# Side-chain swaps in a nanobody against a Microbacterium siderophore-interacting protein

An arginine on one of the target's helices was the most distinctive residue of this site, offering a positive charge, a long aliphatic stem and backbone hydrogen-bonding groups. Nearby lay a largely hydrophobic stretch of β-sheet. The target was a Microbacterium siderophore-interacting protein C-terminal domain-containing protein, possibly a single domain of it, and the binder was a 122-residue nanobody (VHH). All structures and binding effects described here were computed and would need to be confirmed by experiment.

Target sequence: MTVSTDSPLFLFAGDSSDVPYVQATLERLPVDAFGHVFLEVATSVQIQSLRRPEGMSVHWLCRTDVGVDATMSPRGARLEAATRAWLSEWMCGSDSGPRIIWIGATTIPAMSRLHDEIHHHHAG

Starting nanobody: QVQLVETGGGLVQAGGSLRLSCAASGNIGIILDFGWYRQAPGKQRELVAAIYGNGRTNYADSVQGRFTISRDNAKNAVYLQMNSLTPEDTAVYFCNAEFFRDLITSGPREYWGQGTQVTVSS

Computed backbone of the complex, before any changes:
């Protein structure tokens, strides 16, 4: 019995509250997993090393740049932008294979709406 | 419609061996974990063995060294090789899997097979 043999592509998008879940899930992935993790944090001091398969890229999105003049972006703004850019790049065309998309940070209205938009389009 | 189907159960003499198989079918994204559980009459269901996506395994103390779990990711299947069986191994054995089913997911979901009977006679 065979499911698709095309390589699955993963996206995990969350904020600092999702880090424990994302860490645990990355450690359970197949060693040849490929995909991207976006984790929005307030500042770079929250960046940490995540054990993961080599093909999983982790991108930390800081709401504030370094330095005293930095403006802090609203919660979820950087995460939503990165996630939408990713969807535009990877969810086009007729490429086969599963796309596993996990959208966290759903207490943030923009991320909750994004989650629902993708779900309705996929389900409908 | 995700289904887990166990095969390979049956009657075997003490000291013998059996190999259980479980295949996942349906709308499956990617399987994170497989597990084998067992339930003897009047007892709680207990973990026998688990295998993760990275190949790591975990065994109950009572089966360590006698049972071997393995998986075939291309077939979405898990196997349990059971050696040196004793009457205490008699139980219904259940396949369990945790996996992402859909493109968009709130997280992996857990699924169970219907079970296969293993009976070890003395």
């Amino acid at each position: 019995m065979t499911v698709s043999t095309d390589s699955p592509l993963f996206l995990f998008a969350g904020d600092s509250s999702d880090v424990p879940y994302v860490q645990a899930t990355l450690e359970r992935l197949p060693v040849d997993a490929f995909g991207h993790v976006f984790l929005e944090v307030a500042t770079s001091v929250q960046i940490q090393s995540l054990r993961r398969p080599e093909g999983m890229s982790v991108h930390w999105l800081c709401r504030t740049d370094v330095g005293v003049d930095a403006t802090m972006s609203p919660r979820g703004a950087r995460l939503e932008a990165a996630t939408r850019a990713w969807l535009s790049e990877w969810m086009c065309g007729s490429d086969s294979g599963p796309r596993i998309i996990w959208i966290g940070a759903t207490t943030i209205p923009a991320m909750s709406r994004l989650h629902d938009e993708i779900h309705h389009h996929h389900a409908g | 419609q995700v289904q887990l189907v166990e095969t390979g159960g049956g009657l075997v003499q003490a000291g013998g061996s059996l190999r259980l198989s479980c295949a996942a079918s349906g709308n499956i994204g990617i399987i994170l974990d497989f597990g084998w559980y067992r339930q003897a009459p009047g007892k709680q269901r207990e973990l026998v063995a688990a295998i993760y996506g990275n190949g790591r395994t975990n065994y109950a103390d009572s089966v360590q060294g006698r049972f071997t779990i393995s998986r075939d990711n291309a077939k979405n299947a898990v196997y349990l090789q059971m050696n040196s069986l004793t009457p205490e191994d008699t139980a219904v054995y259940f396949c369990n899997a945790e996996f992402f089913r859909d493109l968009i997911t709130s997280g992996p979901r857990e699924y169970w097979g219907q079970g296969t009977q293993v009976t070890v006679s003395s």

Residues were numbered sequentially along each chain, not by an antibody scheme. In the starting model, binder Asp33 and Glu98 formed salt bridges with target Arg28, while binder Ile30 and Phe100 lay against hydrophobic residues around target Phe10. Further along CDR3, the binder's backbone hydrogen-bonded to the target strand at Ile101. A script chose the swaps, all in the binder, and each design was built on and compared with the best so far, called the parent.

## 1. I30L/D33W

The I30L/D33W variant was predicted to bind the target less well than the parent. In CDR1, Ile30 had nestled against target Pro8, Phe10, Pro30 and Ile100, and Asp33 had paired with target Arg28. The variant could not be placed reliably on the target. Tryptophan cannot form a salt bridge and leucine branches differently from isoleucine, so either swap may have been responsible. Neither was kept.

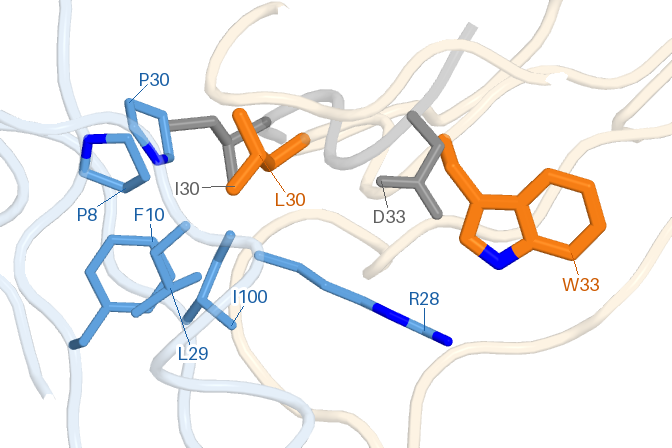
The I30L/D33W swaps near target Phe10, Arg28, Pro30 and Ile100, with old side chains in gray, new ones in orange and target residues in blue. Dashes in these pictures mark polar contacts in a single prediction; the text counts only contacts that most of the models share.

## 2. D102Y

D102Y likely made the nanobody a looser binder than the parent. Asp102, in CDR3, had only grazed target Arg99 and Ile100, and the tyrosine variant gave no trustworthy binding geometry. Such light contacts did not explain the loss, although a bulky ring may have been hard to fit beside the target strand. Asp102 stayed.

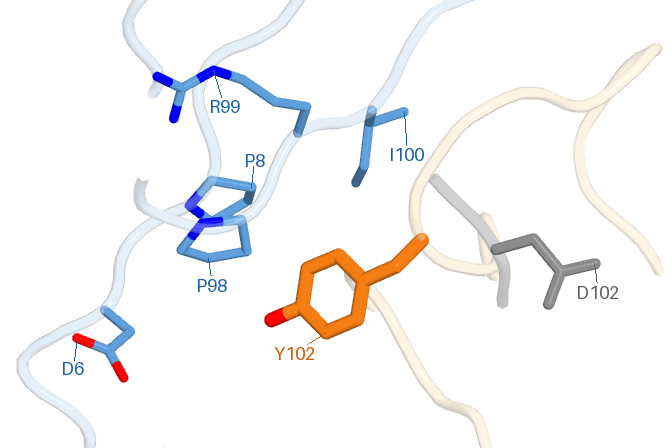
D102Y with target Pro98, Arg99 and Ile100.

## 3. L32G

Carrying L32G, the binder was severely impaired in predicted binding relative to the parent. Leu32 of CDR1 had rested against target Arg28 and Leu29, and without it the modelled complex became uncertain. Glycine removes the hydrophobic side chain and adds backbone flexibility, both plausible costs here. The swap was discarded.

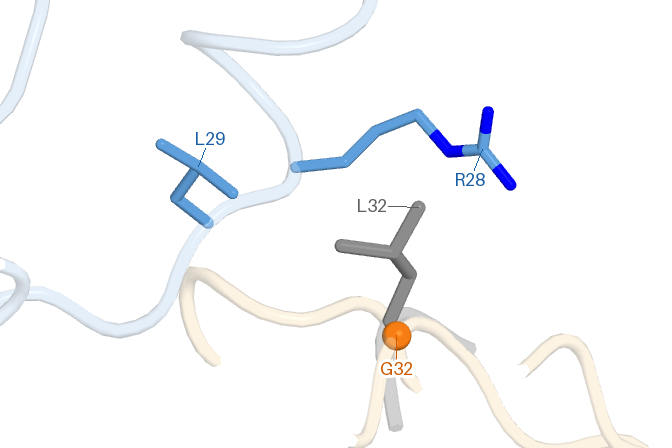
L32G beside target Arg28 and Leu29, with the variant laid onto the parent's pose.

## 4. F100W

The F100W variant was a worse binder than the parent in the calculations. Phe100 of CDR3 had sat among target Phe10, Phe12, Thr25 and Ile100, where sheet and helix meet. No dependable arrangement emerged with tryptophan, suggesting that the larger indole did not fit a space suited to a phenyl ring. Phe100 was retained.

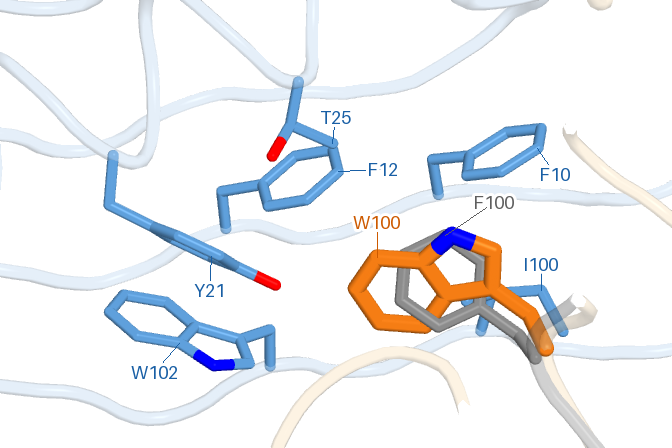
F100W among target Phe10, Phe12, Thr25 and Ile100.

## 5. L103G

L103G likely tightened binding relative to the parent. Leu103 of CDR3 had leaned on target Met91, Arg99, Ile101 and His122 while making a backbone hydrogen bond to Ile101. Glycine gave up the side-chain packing, kept that bond and added backbone pairing with target Arg99. Elsewhere, binder Asn54 lost its hydrogen bond to the backbone of target Glu27.

Removing the side chain may have let CDR3 lie more closely along the target strand, which apparently mattered more than the buried leucine. This design became the parent.

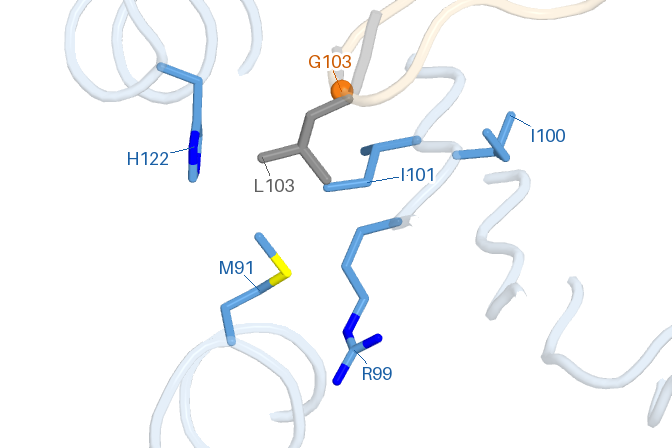
L103G with target Met91, Arg99, Ile101 and His122.

## 6. G29Y

With G29Y, computed binding fell far below that of the parent. Gly29 of CDR1 had brushed target Pro98 and Ile100, whereas the tyrosine settled against Pro98. Binder Asp33, Tyr52 and Gly53 also gained contacts with target Arg28. These gains did not account for the result; the loop may have needed a conformation that glycine adopts more easily. Gly29 was kept.

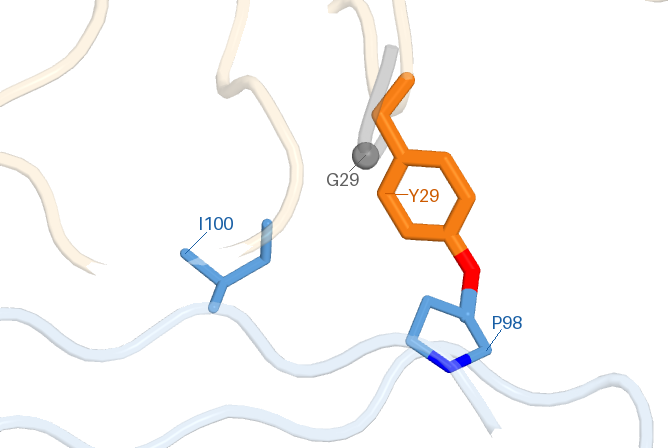
G29Y next to target Pro98 and Ile100.

## 7. I30F/S106T

The I30F/S106T variant was predicted to be a better binder than the parent. In CDR1, Ile30 had contacted target Pro8, Phe10 and Pro30, and phenylalanine exchanged Pro8 for Ile100. In CDR3, Ser106 had made a backbone hydrogen bond to target Trp102, but threonine held no lasting contact. Binder Asp33, Tyr52 and Gly53 gained contacts with target Arg28, while binder Phe100 and Thr105 stopped packing against target Phe10 and Trp102, respectively.

An aromatic ring is a reasonable partner for a phenylalanine and a proline, but this design could not separate the effects of the swaps. Both were carried forward.

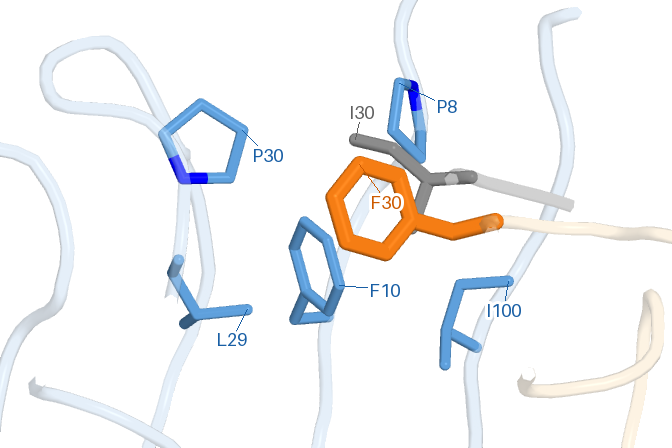
I30F with target Pro8, Phe10, Pro30 and Ile100.

## 8. Y52F/R101P/I104V

Y52F/R101P/I104V likely produced a tighter binder than the parent. Phe52 in CDR2 lay against target Arg28 as tyrosine had, and Pro101 in CDR3, like the arginine before it, only skimmed target Arg99 and Ile100. Val104 kept the isoleucine's contacts with target Ile103, His115, Ile118 and His119 and added Ile101. Binder Thr105 regained packing against target Trp102 and paired its backbone with target Ile103, while binder Thr106 made a backbone hydrogen bond to Trp102.

Proline may have stiffened the loop, and the smaller valine may have let it seat further along the strand, though no swap could be credited alone. All three entered the parent.

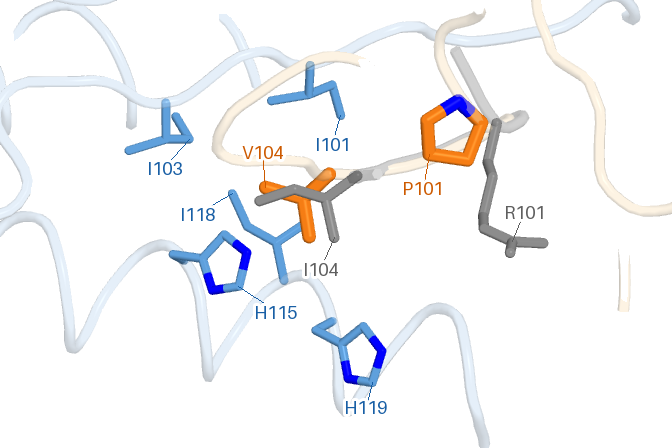
I104V and R101P, with target Ile101, Ile103, His115, Ile118 and His119.

## 9. F100D/G103H

Carrying F100D/G103H, the binder was expected to bind far more weakly than the parent. Phe100 had contacted target Phe12, Thr25 and Ile100, but aspartate found no stable partner. His103 lay against target Trp102 and lacked the glycine's backbone bonds to target Arg99 and Ile101. The nanobody shifted on the target, with binder Asp102 losing target Pro98 and Arg99 and binder Val104 losing target Ile101.

A charge at a hydrophobic site and added bulk in the strand-pairing segment could each have dislodged CDR3. Both swaps were dropped.

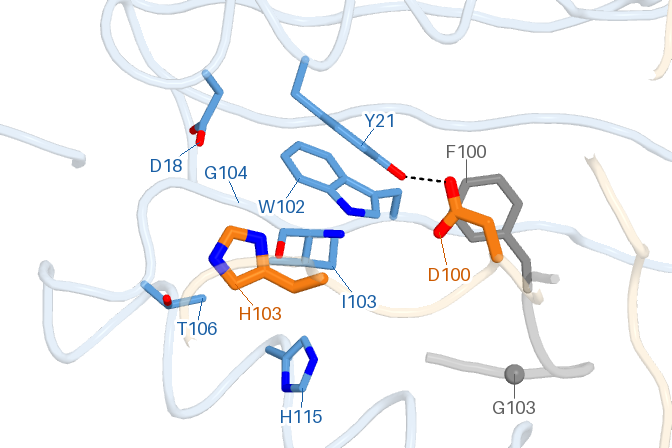
G103H and F100D near target Tyr21, Trp102 and Ile103, with the parent laid onto the new pose.

## 10. P108L

The P108L variant surpassed the parent in predicted binding. Pro108 of CDR3 had rested on target Tyr21, whereas leucine made only glancing contact with Tyr21 and Arg28. The salt bridge from binder Glu98 to target Arg28 disappeared, as did packing of binder Leu32 against target Thr25 and of binder Thr106 against target Thr106. The contacts therefore did not explain the gain, which may have come from releasing proline's constraint on the backbone. Leu108 was adopted.

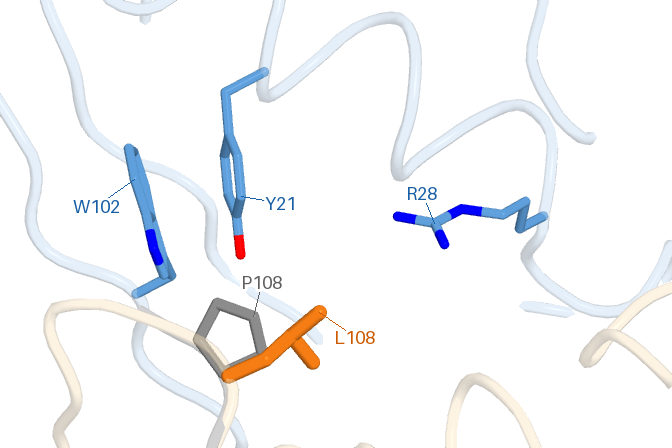
P108L with target Tyr21, Arg28 and Trp102.

## 11. F30E

F30E likely made binding much looser than in the parent. Phe30 had covered target Phe10 and Pro30, and glutamate reached only Phe10. Binder Asp33 and Phe52 lost their packing against target Arg28, and binder Asn54 lost its backbone bond to it, although the Glu98 salt bridge returned. Placing a carboxylate on this nonpolar patch probably carried a desolvation cost. The parent was unchanged.

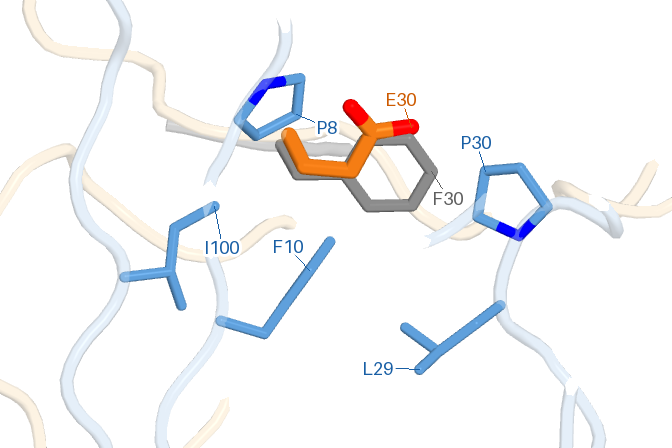
F30E with target Pro8, Phe10, Pro30 and Ile100.

## 12. F100L

With F100L, the binder was impaired in modelled binding relative to the parent. Leucine kept the phenylalanine's contacts with target Phe12 and Ile100 but not with Thr25. Binder Asn54 no longer packed against target Arg28, while the contacts lost in design 10 reappeared. Together with F100W, this suggested a site selective for size and shape, which leucine underfilled and tryptophan crowded. Phe100 remained.

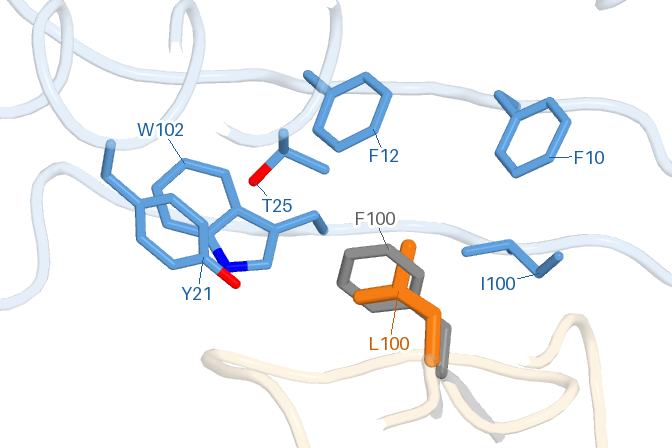
F100L among target Phe10, Phe12, Thr25 and Ile100.

## 13. F30M

The F30M variant was predicted to be a much worse binder than the parent. Methionine preserved the contacts with target Phe10 and Pro30 and added Pro8. Binder Phe100 also regained target Phe10, and binder Leu108 made a backbone hydrogen bond to target Tyr21. Nothing in these contacts explained the decline, but a flexible chain may have been a poor substitute for a rigid, flat ring. The swap was not kept.

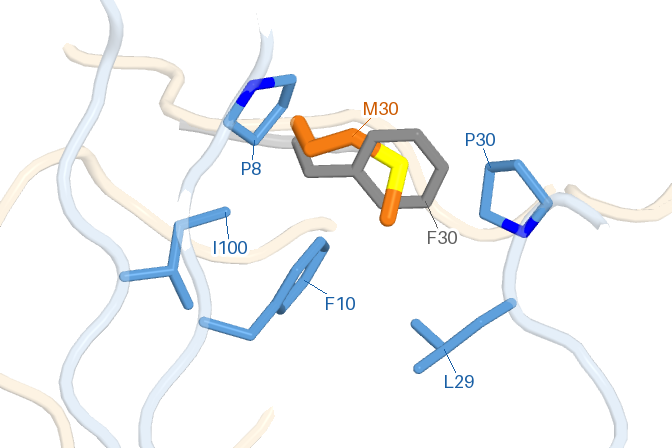
F30M with target Pro8, Phe10, Pro30 and Ile100.

## 14. F52W

F52W likely left binding about as tight as in the parent. Tryptophan lay against target Arg28 just as phenylalanine had. Either ring can shelter an arginine side chain, and the extra area apparently added little. The parent kept Phe52.

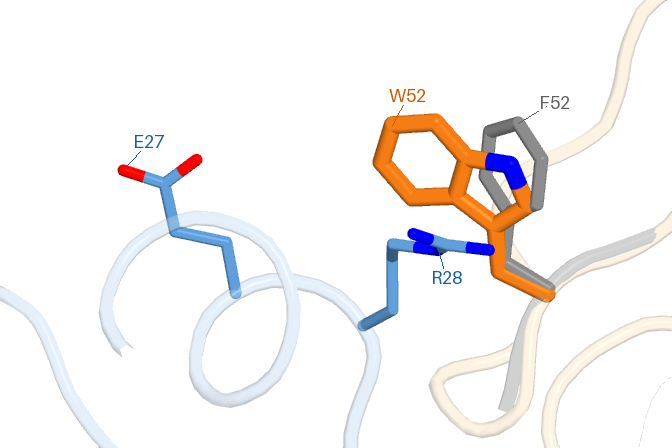
F52W beside target Glu27 and Arg28.

## 15. F34M/F52Y/G103V

Carrying F34M/F52Y/G103V, the binder had weaker computed binding than the parent. Position 34 in CDR1 had no persistent target contact with either side chain, and Tyr52 maintained the packing against target Arg28. Val103 contacted target Arg99, His122 and Ala123 and kept the backbone bond to Ile101, but lost the one to Arg99. Binder Asp102 lost target Pro98 and Arg99, and binder Val104 lost target Ile103. Gains at binder Phe30, Glu98 and Thr106 did not compensate.

Like leucine and histidine, valine at 103 lacked glycine's backbone pairing with target Arg99, although the accompanying swaps may also have contributed to the decline. None was retained.

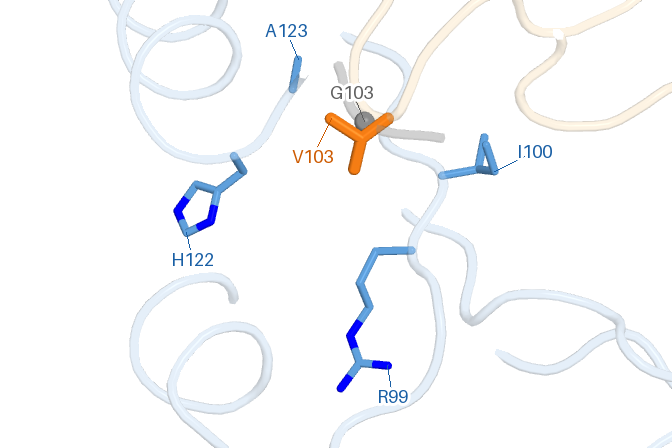
G103V with target Arg99, His122 and Ala123.

## The final design

Design 10 was the best overall, carrying I30F/Y52F/R101P/L103G/I104V/S106T/P108L. It was predicted to bind far better than the starting nanobody, and its interface was modelled with confidence.

Final sequence: QVQLVETGGGLVQAGGSLRLSCAASGNIGFILDFGWYRQAPGKQRELVAAIFGNGRTNYADSVQGRFTISRDNAKNAVYLQMNSLTPEDTAVYFCNAEFFPDGVTTGLREYWGQGTQVTVSS

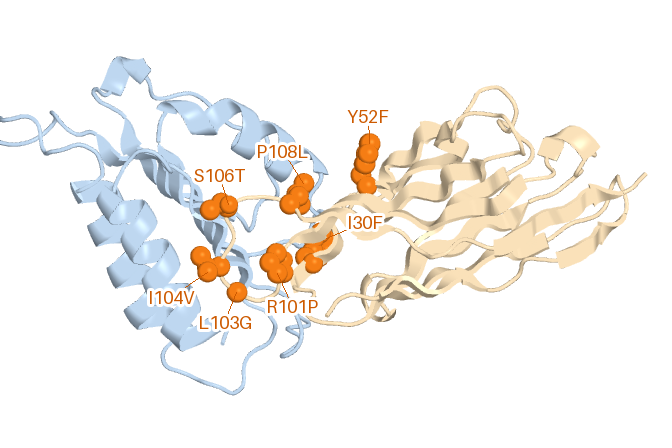
The final complex, with the target in pale blue, the binder in pale orange and side chains that differ from the start as orange spheres.

## What the target wants from a binder

The predictions favored a CDR3 whose backbone paired with the target strand from Arg99 to Ile103. This went with glycine at binder position 103, the small Asp102 before it, and a compact hydrophobe such as Val104 between the strand and the helix bearing target His115, Ile118 and His119. Pro101 and Thr106 were compatible with this arrangement but were never tested alone. Leucine was preferred to proline at 108.

On the hydrophobic face, the models favored phenylalanine at binder position 30, against target Phe10 and Pro30, and at position 100, against target Phe12, Thr25 and Ile100. Around target Arg28, they favored Leu32, an acidic residue at 33 (changed only alongside another swap) and an aromatic ring at 52, with backbone bonds from binder Gly53 and Asn54. The Glu98 salt bridge appeared dispensable.

The predictions argued against charge on the hydrophobic face, methionine at 30, tryptophan or leucine at 100, tyrosine at 29 or 102, a side chain at 103 and removal of the one at 32. Added contacts alone were a poor guide to predicted binding.